Shaping a minibinder for a bacterial PTS EIIA domain

The target, a bacterial PTS EIIA type-2 domain-containing protein: MRVSDVLAAGGFVIRPPWQTFEEAVEGLVDSLVVNGQVPVALRDGAIQAVCDRERMASTEIVEIGVSVPHARLPGIKGVVAAIAGSTTAVYYAAAGVPITVMALVLSPPNLAGDHLNFLSSLSMLLQSESIRRGLGQAADSAAALALLRAHNVA

The starting binder, 91 residues long: QRYTRSLFRLLRDFIREIFEELRELIDNGKGDPFPPDLARALNKAFNNTMRPLYRYQDSEGRFIPEEIRELIRDFREERNYITRELERRSQ

Here is the predicted structure of the unmutated complex.
Amino acid sequence: MRVSDVLAAGGFVIRPPWQTFEEAVEGLVDSLVVNGQVPVALRDGAIQAVCDRERMASTEIVEIGVSVPHARLPGIKGVVAAIAGSTTAVYYAAAGVPITVMALVLSPPNLAGDHLNFLSSLSMLLQSESIRRGLGQAADSAAALALLRAHNVA
Amino acid sequence: QRYTRSLFRLLRDFIREIFEELRELIDNGKGDPFPPDLARALNKAFNNTMRPLYRYQDSEGRFIPEEIRELIRDFREERNYITRELERRSQ
């Protein structure tokens, strides 16, 4: 399970027009639905689960403009994820602070190890300032994927 | 690559979250069957977390940032506990 392959399957959303956390969650879940990673019947439950989980303990890292909203979702087959990047904001957190990279992750309850493996690998990728900046500057999804593969040679 | 303390704290939160779930399943005896590869998956997650962290070691093998040392300790302890419990349940 490579982080770049999971994100490519779920989608790269470059410079979306979203303003709020809720719009961004909906948009990334919709990317997963459109790409066949989340059944449409689970769409609303996925949005609710992610929002509920974030309310319990925020994943926003405002000093670097990152969030990793995530949830466990019964009914999907594996770990799925989609990511958005922007040069301005994917959405605005409290006090108007821009989040410029947002990765939304869903996993089935029985894949706790794979869930943790993906989140740890993703967090290591997002530790890189050049990766965060490049995701917002990418011309399209193919460029975003190439960026991840060039910087995460493993 | 610059060290980002808040990202490592977030990763430590992910680790604690998942292992709390696993501990609850074990402690409560609820019959959610653990997948046969759970121990392997947890070891893989640990090794993948460790691999990029080696660049934060000094020449004597010590990890310099305290947040990295805490992350490694917490992850290792939880993985070892769950792995031992999985082995006991298979005997």

The target's site includes a helical stretch from Ala112 to Gln127, helical Arg53, strand residues His70 and Arg72, and a loop bearing Thr59 and Ile61. The binder lays its first helix across this surface, with its second alongside the target's helical stretch. All structures and binding effects here are model predictions, so experiments might show something different. Each candidate is compared with the parent, the best design up to that point.

1. Q: What does F14Y do in the binder's first helix? A: It ranks better and becomes the parent. Phe14 rests against the target's Val68, His70 and Leu119. Tyrosine keeps His70 and Leu119, trades Val68 for Ser120, and hydrogen-bonds to Ser123. The gain plausibly comes from keeping a ring while giving that serine a polar partner.

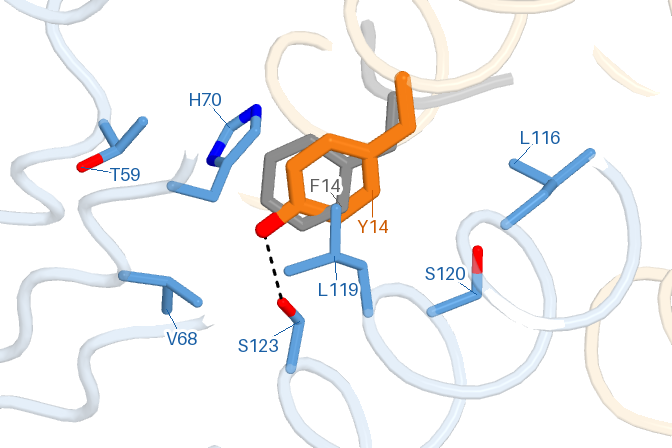
F14Y near target His70, Leu119 and Ser123, with the old side chain gray, the new one orange and target residues blue. These views use one predicted model apiece and draw its polar contacts as dashes; the text follows the consensus of the predictions, so the two can differ.

2. Q: How does I18R, one turn along, fare? A: It ranks far worse. Ile18 lies against the target's Ala112 and His115, while the arginine candidate cannot be placed on the target with confidence. A long, charged side chain probably suits this spot less than a compact hydrophobic one.

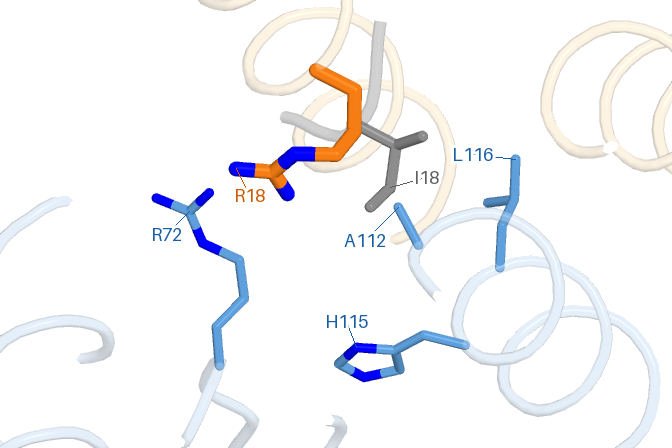
I18R with target Arg72, Ala112, His115 and Leu116.

3. Q: What about T4M, in the binder's opening loop? A: This replacement is predicted to weaken binding. Thr4 touches the target's Glu63 and hydrogen-bonds to Gln127, through its backbone as well as its side chain. Methionine has no hydroxyl and finds no lasting partner, suggesting that greasy length is little use here.

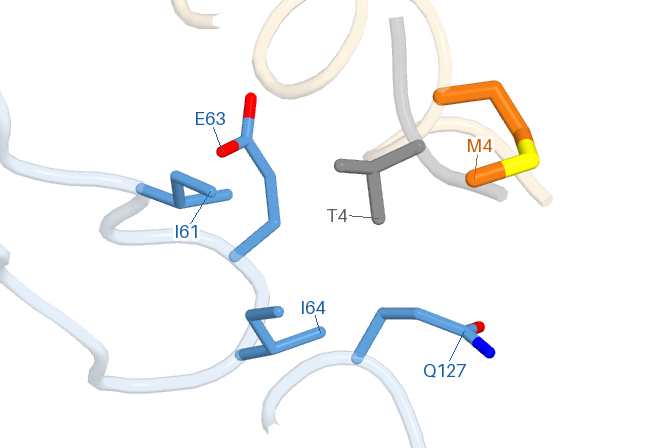
T4M with target Glu63, Ile64 and Gln127.

4. Q: What happens with L22R in the first helix plus N48Q in the second? A: The pair ranks far worse. Arg22 gives up leucine's contact with the target's Ala112, and the longer Gln48 hydrogen-bonds to target Ser120 instead of Asn117. The binder also shifts on the site. Either replacement, or both, could be responsible.

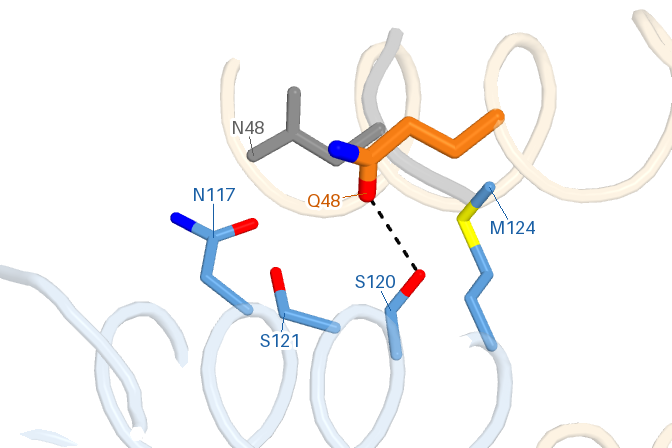
N48Q with target Asn117, Ser120, Ser121 and Met124.

5. Q: And F19Q in the first helix, with P35G in a loop? A: The parent stays, as this candidate ranks worse. Phe19 only grazes the target's Leu116, as Pro35 does Asn110, and neither successor holds a contact. Binder Leu22 and Phe75 also lose touch with target Ala112 and Leu116. Removing a hydrophobic ring and a rigid proline might loosen the binder's own fold.

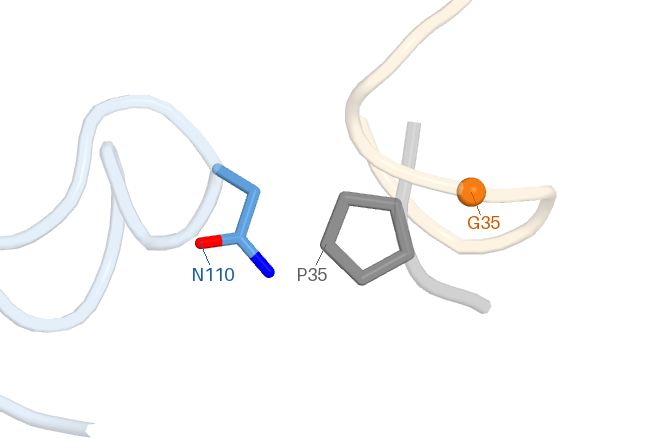
P35G beside target Asn110.

6. Q: How does Y14D compare with the parent? A: Predicted binding is much weaker. Aspartate stays against the target's His70 and Leu119, forms a salt bridge with Arg53 and hydrogen-bonds to His70 and His115. But tyrosine's links to Ser120 and Ser123 vanish, as does binder Glu17's bond to His70. The new polar contacts apparently cannot make up for a missing ring.

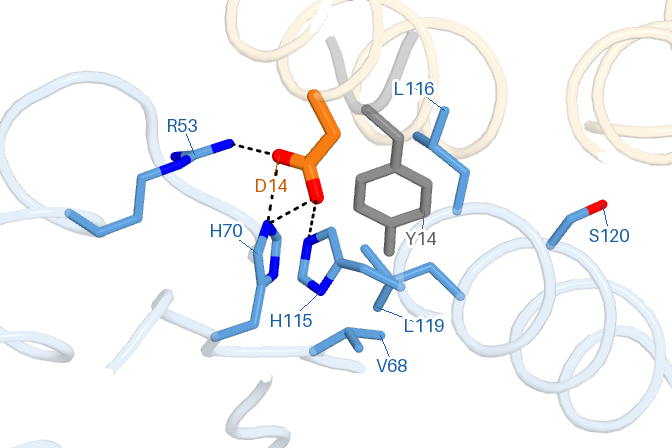
Y14D with target Arg53, His70, His115 and Leu119.

7. Q: What comes of L10V in the first helix? A: It ranks far worse. Leu10 spans the target's loop residues Thr59 and Ile61, whereas valine reaches only Ile61. Valine is shorter and less comfortable in a helix, and both traits may count against it.

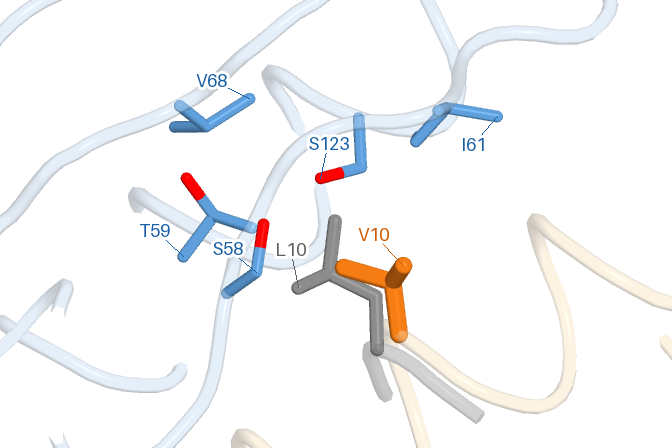
L10V with target Thr59, Ile61 and Val68.

8. Q: Back in the opening loop, what does T4S do? A: It is predicted to strengthen binding and becomes the parent. Serine keeps the backbone hydrogen bond to the target's Gln127, drops the side-chain one, and touches Ile64 instead of Glu63. Binder Leu7 exchanges target Ser123 and Met124 for Ile61, Ile64 and Leu126. A smaller polar residue may let this end settle against more hydrophobic surface.

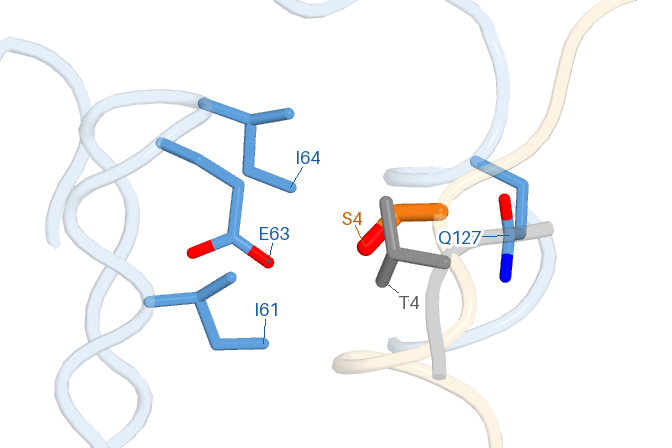
T4S with target Glu63, Ile64 and Gln127.

9. Q: What is the effect of N48S in the second helix? A: The candidate ranks far worse. Asn48 hydrogen-bonds to the target's Asn117, which serine merely brushes. With glutamine earlier bonding to a different partner, asparagine's reach looks well matched to this gap.

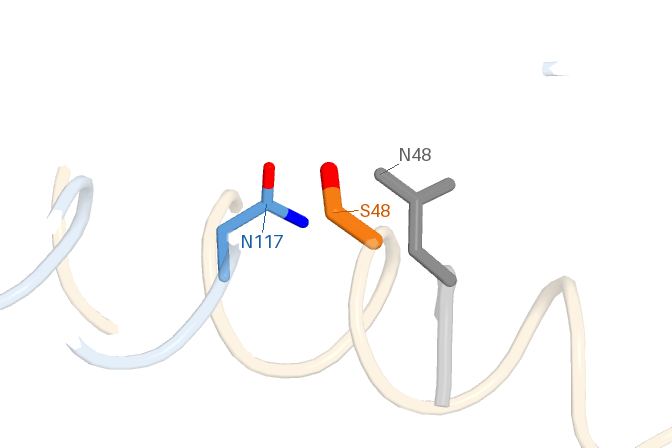
N48S beside target Asn117.

10. Q: How do F8I in the first helix and F75M in the third fare together? A: They rank better, and both carry forward. Phe8 lies against the target's Met124 and Gln127, and Phe75 against Leu116, yet neither new residue keeps a regular contact. Binder Ser4 loses its contacts too, while Tyr14 regains target Ser120 and its bond to Ser123. Shedding bulk might help the first helix seat, but neither replacement can be credited alone.

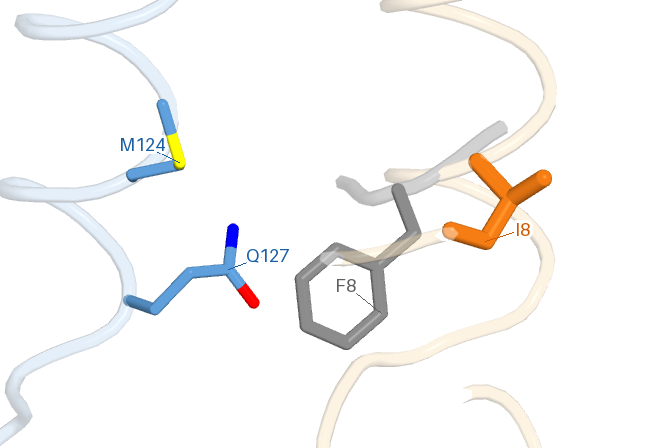
F8I with target Met124 and Gln127.

11. Q: What does L38N do in the second helix? A: It is predicted to weaken binding sharply. Leu38 skims the target's Asn110, Ala112 and Gly113, while asparagine hydrogen-bonds to the backbone of Asn110. The contacts do not readily explain the drop, though leucine may help hold the binder's helices together.

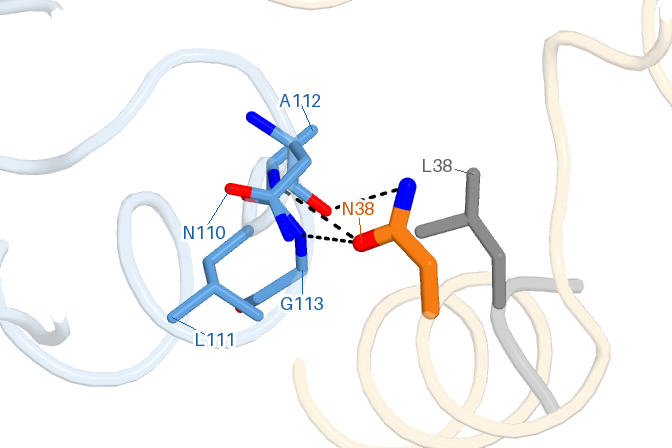
L38N with target Asn110, Ala112 and Gly113.

12. Q: What about Y14L with E21I, both in the first helix? A: This candidate ranks far worse, and its position on the target is uncertain. Leucine lacks the ring that meets target His70 and Leu119 and the hydroxyl that bonds to Ser123. Isoleucine cannot form Glu21's salt bridge with target Arg72. The two losses cannot be weighed separately.

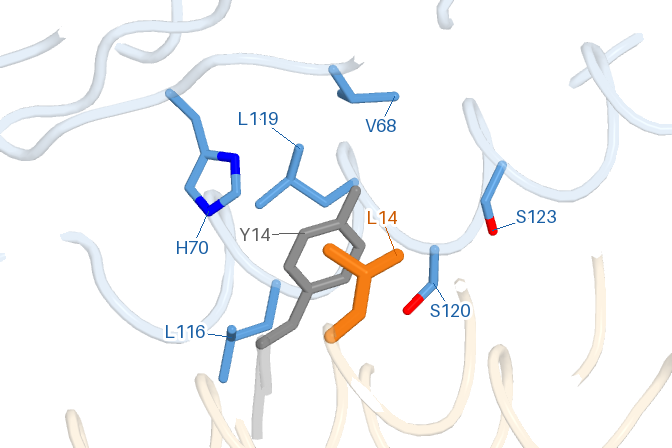
Y14L with target His70, Leu119, Ser120 and Ser123.

13. Q: How does the same helix respond to L10F and D13Q? A: The result ranks far worse. Phe10 keeps leucine's target partners, Thr59 and Ile61, and Gln13 hydrogen-bonds to the backbone of target Ala57, which Asp13 only grazes. These local contacts do not explain the result. Farther off, binder Leu22, Asn48 and Thr49 lose links to target Ala112, Ser121 and Leu116, hinting at a poorer overall fit.

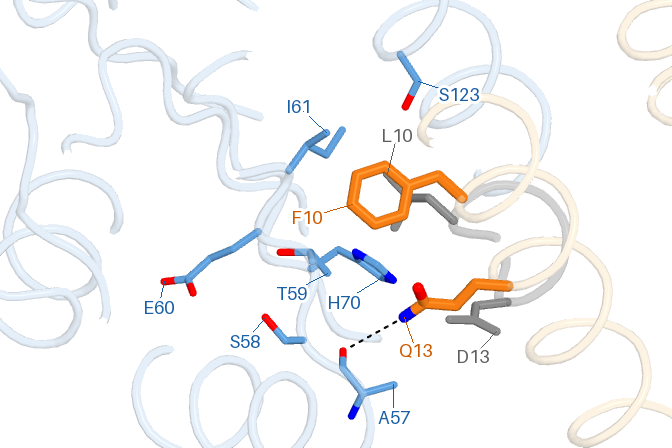
L10F and D13Q with target Ala57, Thr59 and Ile61.

14. Q: What follows from A45L in the second helix? A: Predicted binding falls steeply. Ala45 nestles against the target's Gly113, Leu116 and Asn117, but leucine touches only Leu116. Binder Asn48 also loses its hydrogen bonds to target Asn117 and Ser121. The larger side chain probably props apart helices that alanine lets lie close.

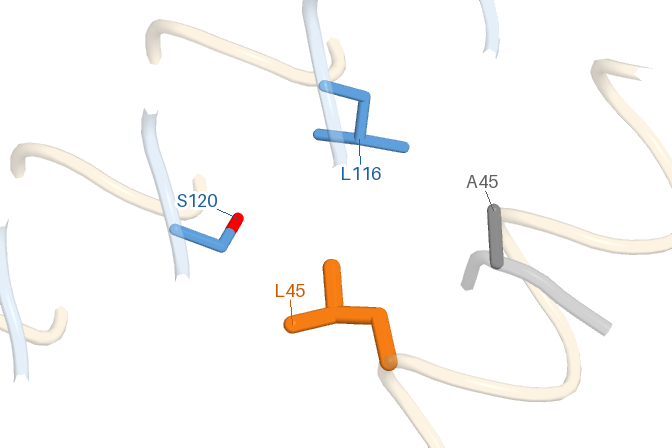
A45L with target Leu116 and Ser120, the old binder laid onto the new pose.

15. Q: And L7M in the first helix, with T49V in the second? A: Together they rank worse. Met7 keeps leucine's contacts with the target's Ser123 and Gln127 and adds Ile61. Val49 still meets target Leu116 and Ser120, but lacks threonine's hydroxyl and so its hydrogen bond to Ser120. That loss is a plausible cause, though it is not tested alone.

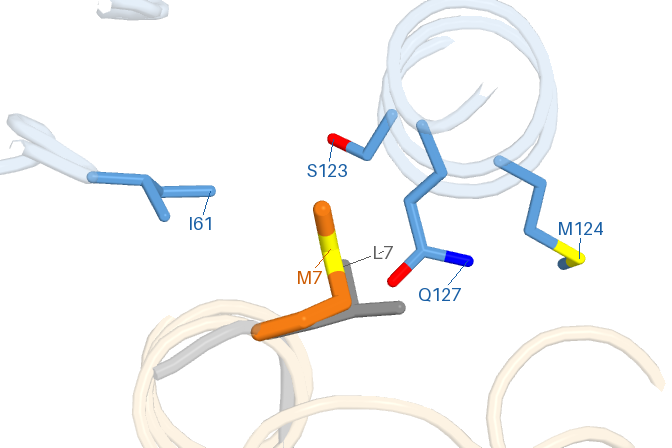
L7M with target Ile61, Ser123 and Gln127.

16. Q: What do E17T and I18L do to the first helix? A: They rank far worse, with no reliable placement on the target. Glu17 forms a salt bridge with target Arg53 and a hydrogen bond with His70, and threonine is shorter and uncharged. Leucine changes the shape that Ile18 presents to target Ala112 and His115. Either change could matter.

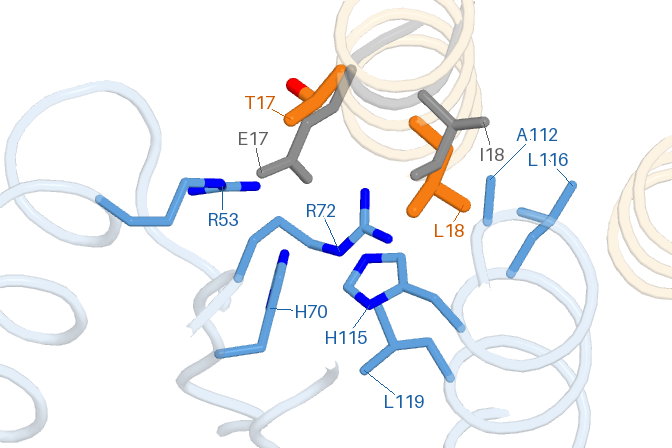
I18L and E17T with target Arg53, His70, Ala112 and His115, the variant laid onto the earlier design's pose.

17. Q: How does Y14W fare? A: It ranks about level with the parent, which stays. Tryptophan covers the target's Val68, His70, Leu119 and Ser123, but lacks tyrosine's hydrogen bond to Ser123. Binder Glu17 and Ile18 lose their links to target His70 and His115. The broader ring may roughly offset these losses.

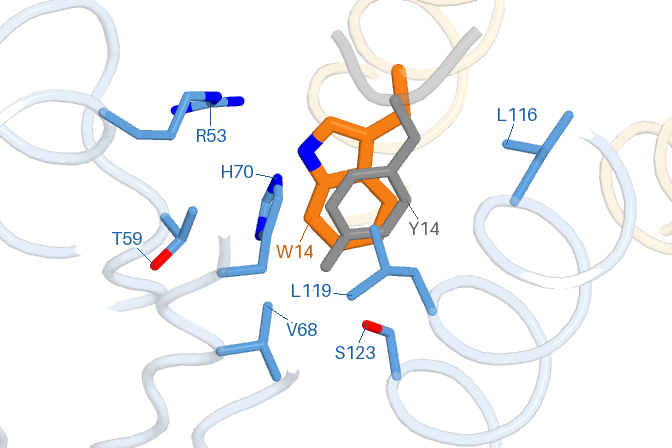
Y14W with target Val68, His70, Leu119 and Ser123.

18. Q: What happens with I15L in the first helix and A41S in the second? A: The pair is predicted to strengthen binding, and both are kept. Leu15 rests on the target's Leu116 as isoleucine does, and Ser41, like alanine, just brushes target Gly113. Binder Ser6 gains contact with target Ile61. These small differences do not clearly explain the gain or assign it to either replacement.

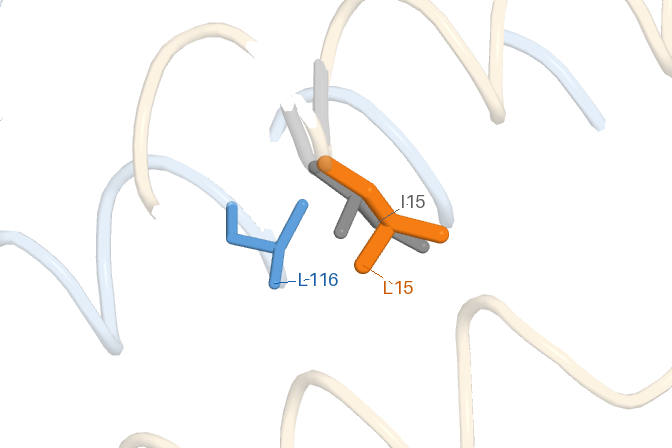
I15L beside target Leu116.

That candidate is the best overall. It carries T4S, F8I, F14Y, I15L, A41S and F75M, ranks far better than the start, and has a confidently predicted interface.

Final binder sequence: QRYSRSLIRLLRDYLREIFEELRELIDNGKGDPFPPDLARSLNKAFNNTMRPLYRYQDSEGRFIPEEIRELIRDMREERNYITRELERRSQ

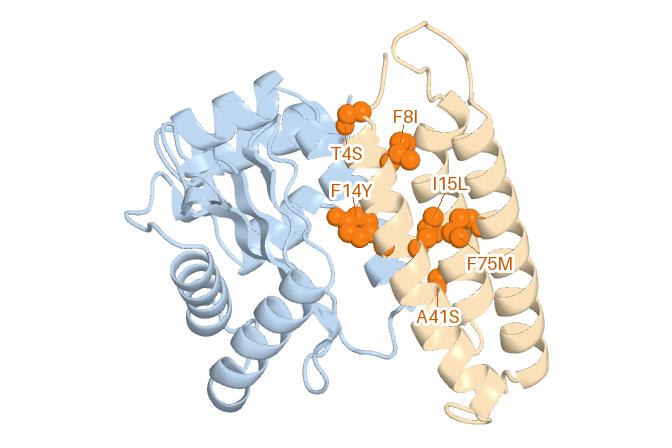
The final complex, with the target pale blue, the binder pale orange and side chains that differ from the start as orange spheres.

So what does this target want? On the binder's first helix, the predictions favor an aromatic ring at position 14 against target His70 and Leu119, with tyrosine also bonding to Ser123 and tryptophan doing about as well. Around it sit hydrophobic residues: Leu10 on the target's Thr59 and Ile61, Leu15 on Leu116, and Ile18 and Leu22 on Ala112. Binder Glu17 and Glu21 pair with target Arg53 and Arg72, though each is replaced only in combination.

On the second helix, the predictions favor a small Ala45 close to the target, Asn48 bonding to target Asn117 and Ser121, and, less certainly, Thr49 bonding to Ser120. In the opening loop they prefer a small, polar residue at position 4. They disfavor aspartate at binder position 14, arginine at 18, bulk at 45, shorter side chains at 10 or 48, and asparagine in place of Leu38, even when the replacement brings a new hydrogen bond.